Substitutions in a nanobody directed at a ricin B lectin domain

The surface covered by the nanobody was a patch of short strands and connecting loops, mixing charged and hydrophobic side chains, on a ricin B lectin domain-containing protein from Actinosynnema sp. ALI-1.44. All structures and effects on binding were computed, and none was tested experimentally.

Target sequence: MADDREVVENGVRGLCLDNSNEKVGDTKQIRVQVWGCHGNDNQRWDLDRDTGEIKQGDLCLDGFSKREGGDVVLWPCNGKEHQKWWRDGKRFRNGANHELCLDADARADVGNGTRVQLYWCRGDDHANQLWFVHDLD

Starting nanobody: QVQLQESGGGLVQPGGSLRLSCIASGRTLSGYTIGWFRQVPGKERTFVSGIYWNGGSTYYVNSVKGRFTISRDRAKNTVYLQMNSLKPEDTAVYYCAAQDWRSTPQYWGQGTQVTVSS

Residues were numbered sequentially along each chain, not by an antibody scheme. Each variant was made from the running best, initially the starting nanobody, and compared with it.

(1) Thr58Asn altered CDR2 of the starting nanobody, whose placement on the target was too uncertain to assign contacts. Predicted affinity showed no real departure from the running best. Asn58 formed no consistent contact with the target, and the substitution was set aside.

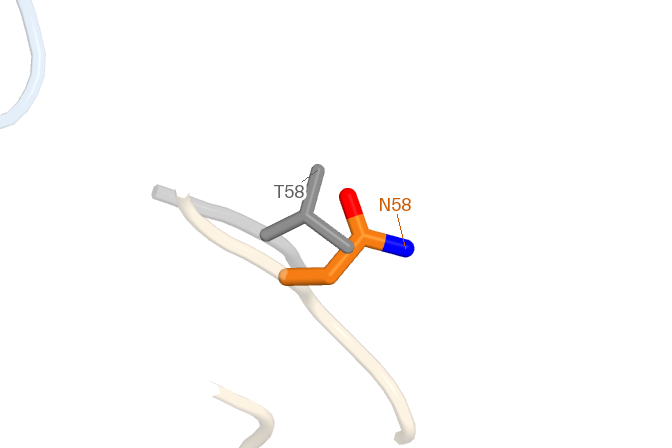
Thr58Asn, with no target residue near enough to draw; close-ups show the old side chain in gray, the new in orange and target residues in blue. These views use one predicted model apiece and draw its polar contacts as dashes; only those that persist from model to model count as bonds in the text.

(2) Tyr59Asn changed the next CDR2 residue, whose contacts were likewise undefined. Modelled binding was enhanced, and this variant became the running best. Asn59 lay against target His98, and the smaller side chain probably fitted where the ring had been hard to accommodate.

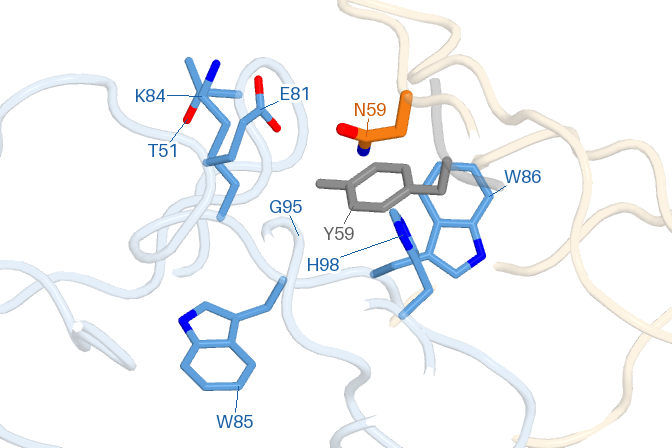
Tyr59Asn with target residues including Glu81, Trp86, Gly95 and His98.

(3) Gly31Asn added a side chain in CDR1, where the glycine had only grazed target Arg49. The variant was predicted to bind about equally and was not retained. Asn31 rested against Arg49, while binder Val61 replaced Asn59 beside target His98, with no evident net benefit.

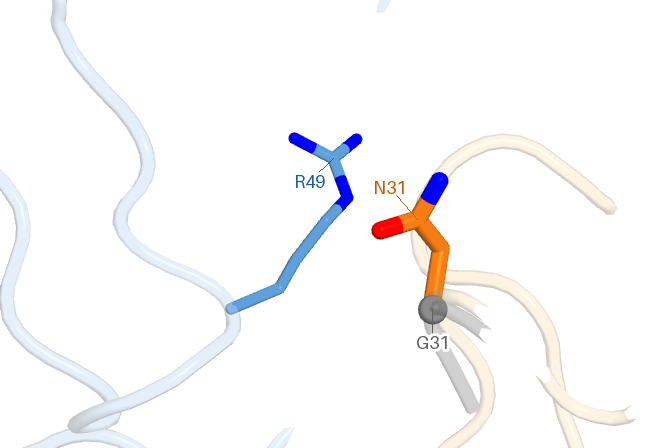
Gly31Asn beside target Arg49.

(4) Tyr52Phe removed the hydroxyl from a CDR2 ring that contacted target Thr51, Gly52 and Trp86 and hydrogen-bonded to the Trp85 backbone. Predicted affinity rose, and the substitution was carried forward. Phe52 lost the hydrogen bond but kept the other contacts and added target Arg49 and Asp50; binder Lys65 also formed a salt bridge with target Glu81. The ring may have settled better without a hydroxyl to position.

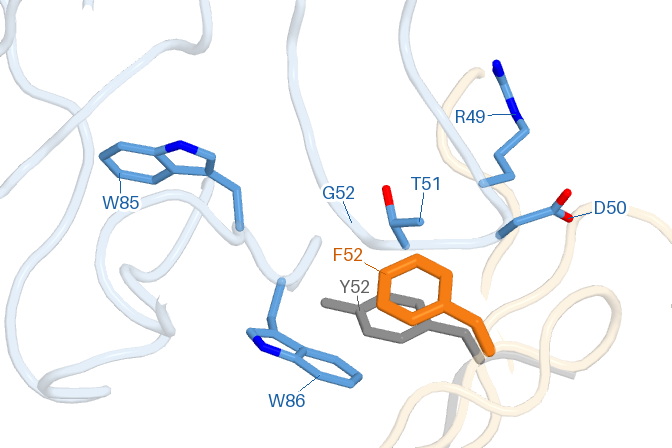
Tyr52Phe among target Arg49, Asp50, Thr51, Gly52, Trp85 and Trp86.

(5) Trp101Leu replaced a CDR3 residue that touched target Leu47, Arg49, Gly52, Ile54, Arg87 and Phe92 and hydrogen-bonded through its backbone to Arg87. The model indicated a stronger interface, making this the running best. Leu101 kept that bond and the packing with Leu47, Arg49, Gly52 and Phe92. Binder Asn54 gained a hydrogen bond to target Asp50, and binder Arg102 shifted from target Val133 to Leu47, while the Lys65 salt bridge and the Phe52 contact with Arg49 disappeared. A more compact hydrophobic group plausibly let the loops seat better.

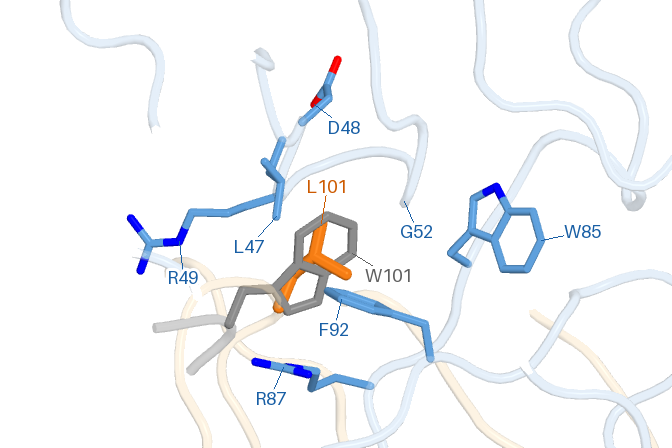
Trp101Leu with target residues including Leu47, Arg49, Gly52, Arg87 and Phe92.

(6) Ser103Arg lengthened a CDR3 residue whose backbone hydrogen-bonded to target Arg87. The nanobody was expected to bind about as tightly as the running best, which remained in place. Arg103 formed a salt bridge with target Glu6, but the backbone bond was lost, as was contact between binder Thr104 and target Phe132. Gain and losses may have cancelled.

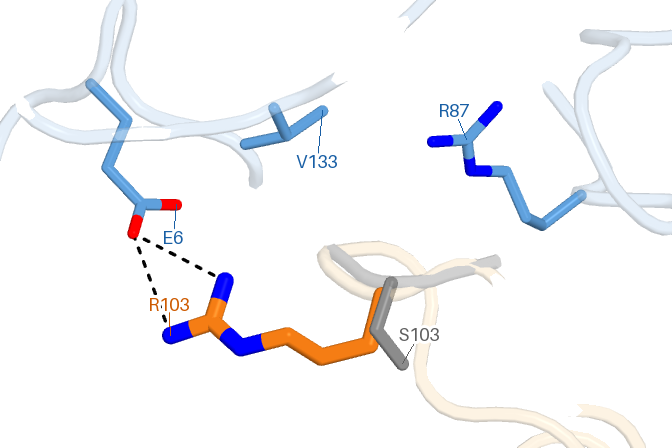
Ser103Arg near target Glu6, Arg87 and Val133.

(7) Arg102Pro removed a CDR3 side chain that formed a salt bridge with target Glu6 and lay against Leu47 and the like-charged Arg49. Predicted affinity declined steeply, and the variant was discarded. It could not be placed reliably on the target. Proline both removed the charge and constrained the backbone, and either could have been responsible.

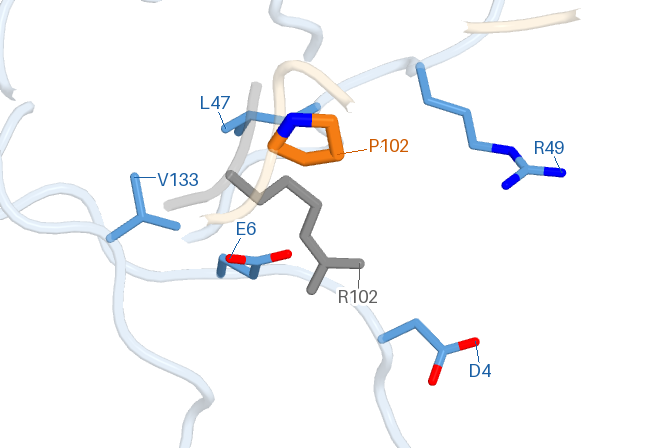
Arg102Pro with target Asp4, Glu6, Leu47, Arg49 and Val133.

(8) Phe52Ser exchanged the CDR2 ring, then resting on target Asp50, Thr51, Gly52 and Trp86, for a small polar group. Modelled binding was greatly diminished, and Phe52 was kept. No dependable binding orientation emerged, suggesting that the broad surface shared by tyrosine and phenylalanine helped anchor the nanobody.

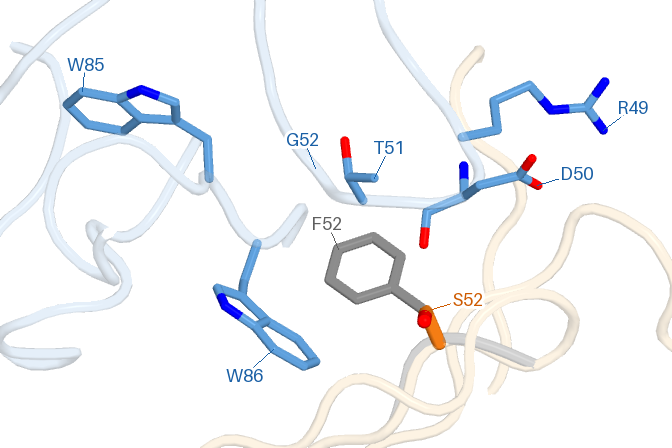
Phe52Ser, laid onto the earlier design's pose, with target residues including Asp50, Thr51, Gly52 and Trp86.

(9) Asn59His altered a CDR2 residue that by now hydrogen-bonded to target Glu81, His98 and the Gly95 backbone, and touched Trp86 and Gly95. The variant was predicted to bind worse and was dropped. His59 retained only the packing against Gly95; binder Phe47 reached target Trp86, while Leu101 left target Gly52. The ring was probably too bulky for this site.

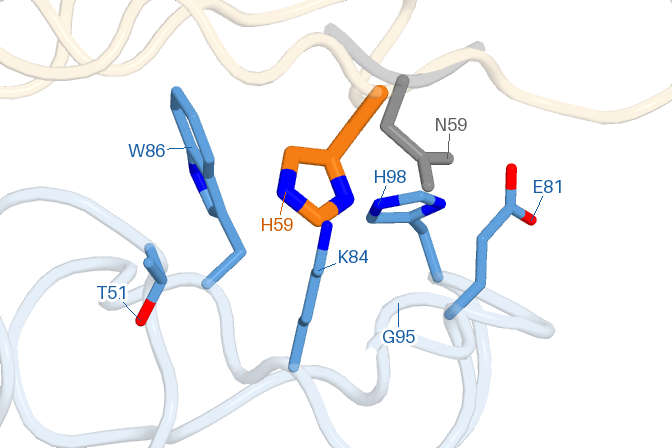
Asn59His with target residues including Glu81, Trp86, Gly95 and His98.

(10) Gln106Arg introduced a positive charge at a CDR3 position that hydrogen-bonded to target Asp88 and touched Gly89. Computed affinity fell sharply, so Gln106 stayed. Arg106 formed a salt bridge with Asp88 but no longer touched Gly89, and binder Leu101 lost target Gly52. The longer side chain may have displaced the loop, although the contacts hardly explained so large a fall.

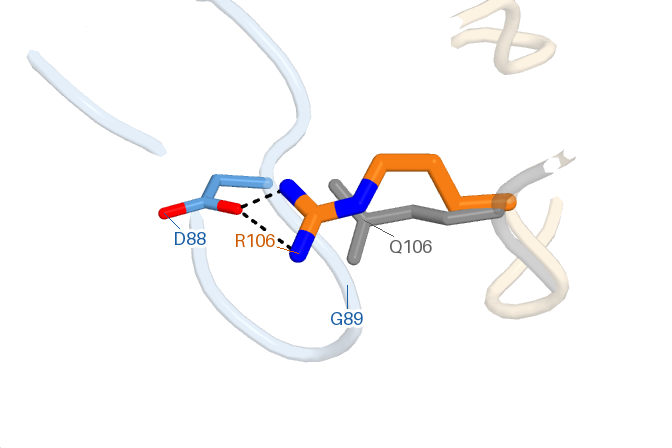
Gln106Arg beside target Asp88 and Gly89.

(11) Ser57Trp enlarged a CDR2 residue that only brushed target Lys84 and Trp86. The modelled interface weakened, and the substitution was rejected. Trp57 lay against target Glu81, Lys84 and Trp86, but the backbone hydrogen bond from binder Leu101 to target Arg87 was lost. Added bulk in CDR2 may have shifted CDR3 out of position.

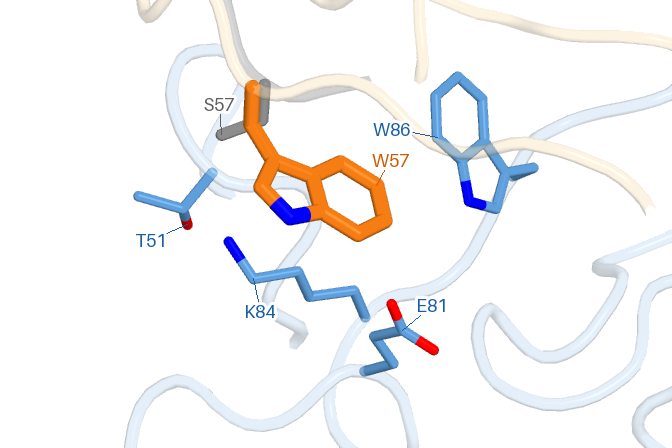
Ser57Trp near target Thr51, Glu81, Lys84 and Trp86.

(12) Asn59Tyr restored the original CDR2 residue in place of the asparagine bonded to target Glu81, Gly95 and His98. The nanobody was expected to bind less tightly, and Asn59 was retained. Like histidine, Tyr59 touched only Gly95, again suggesting that a ring fitted poorly.

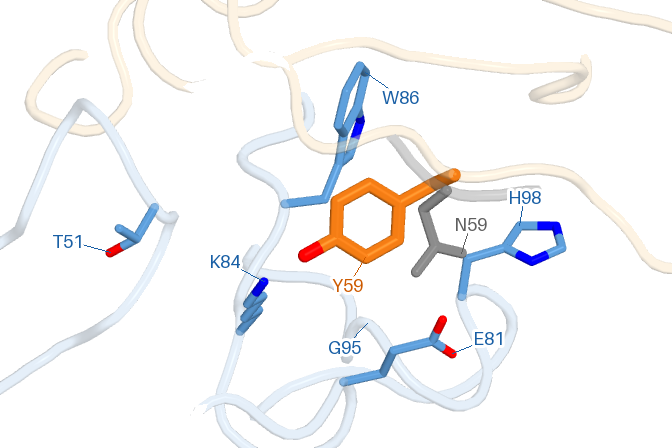
Asn59Tyr with target residues including Glu81, Trp86, Gly95 and His98.

(13) Asn54Asp converted a CDR2 amide, which touched and hydrogen-bonded to target Asp50, into an acid. Predicted affinity declined greatly, and the running best was unchanged. Asp54 sat near Asp50 without the bond, and binder Leu101 lost target Gly52. Replacing a hydrogen-bond donor with a repelling negative charge was the likely cause.

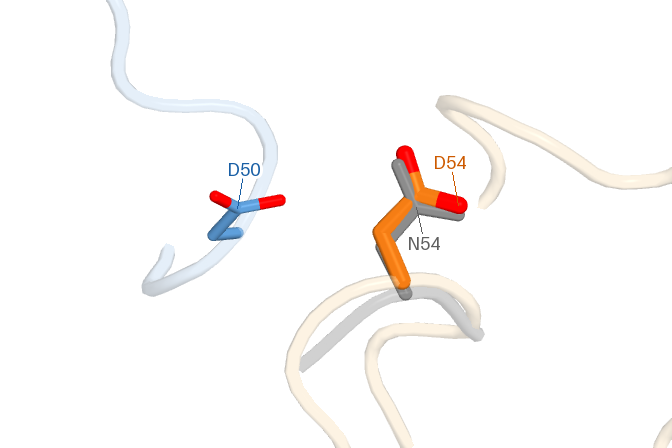
Asn54Asp beside target Asp50.

(14) Asp100Tyr replaced the CDR3 acid that formed a salt bridge with target Arg49. Modelled binding was severely diminished, and the variant was not kept. Its position on the target became uncertain, perhaps through loss of the charge pair, the added bulk, or both.

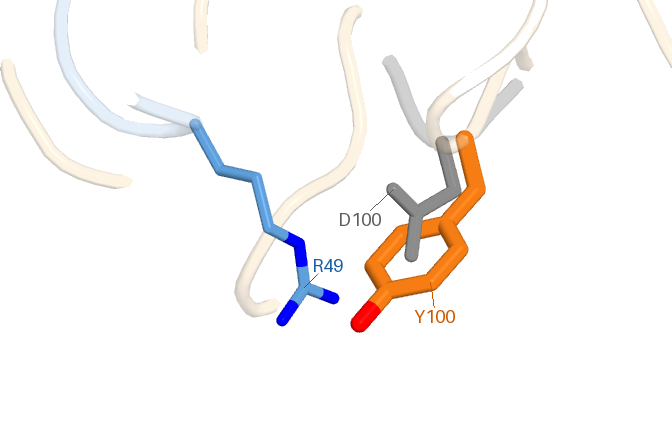
Asp100Tyr, laid onto the earlier design's pose, near target Arg49.

(15) Asn59Gly removed the CDR2 side chain that hydrogen-bonded to target Glu81, Gly95 and His98. The variant was predicted to bind about equally, and the running best stood. Gly59 merely skimmed target Trp86 and His98. Since glycine was tolerated and both rings were not, avoiding bulk probably mattered more than the hydrogen bonds.

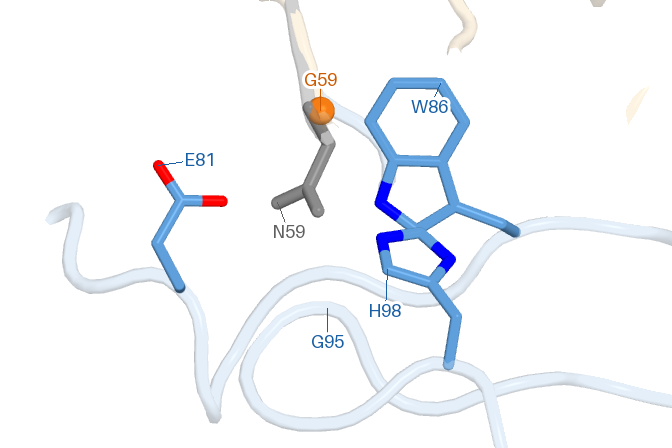
Asn59Gly with target Glu81, Trp86, Gly95 and His98.

The best design overall was Tyr52Phe/Tyr59Asn/Trp101Leu, which had a confidently modelled interface and was predicted to bind far better than the starting nanobody.

Final nanobody: QVQLQESGGGLVQPGGSLRLSCIASGRTLSGYTIGWFRQVPGKERTFVSGIFWNGGSTNYVNSVKGRFTISRDRAKNTVYLQMNSLKPEDTAVYYCAAQDLRSTPQYWGQGTQVTVSS

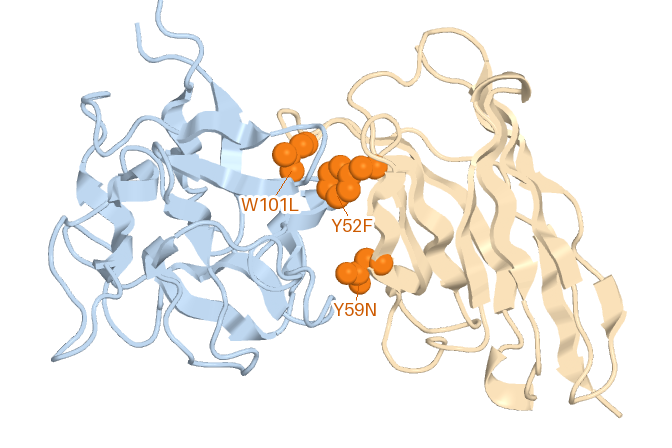
The final complex, with the target in pale blue, the binder in pale orange and side chains differing from the start as orange spheres.

Taken together, the predictions favored an interface carried by CDR2 and CDR3. In CDR2, they favored phenylalanine at binder position 52 against target Thr51, Gly52 and Trp86, a neutral hydrogen-bond donor at 54 facing target Asp50, and a small residue at 59. In CDR3, they favored aspartate at 100 and arginine at 102, paired with target Arg49 and Glu6 respectively, a compact hydrophobic residue at 101 against target Leu47 and Phe92, and glutamine at 106 beside target Asp88. The backbone at binder positions 101 and 103 also bonded to target Arg87.

The predictions disfavored rings at binder positions 57, 59 and 100, serine at 52, a negative charge at 54, proline at 102 and arginine at 106. Added salt bridges or packing brought no predicted benefit when they came at the cost of existing CDR3 contacts.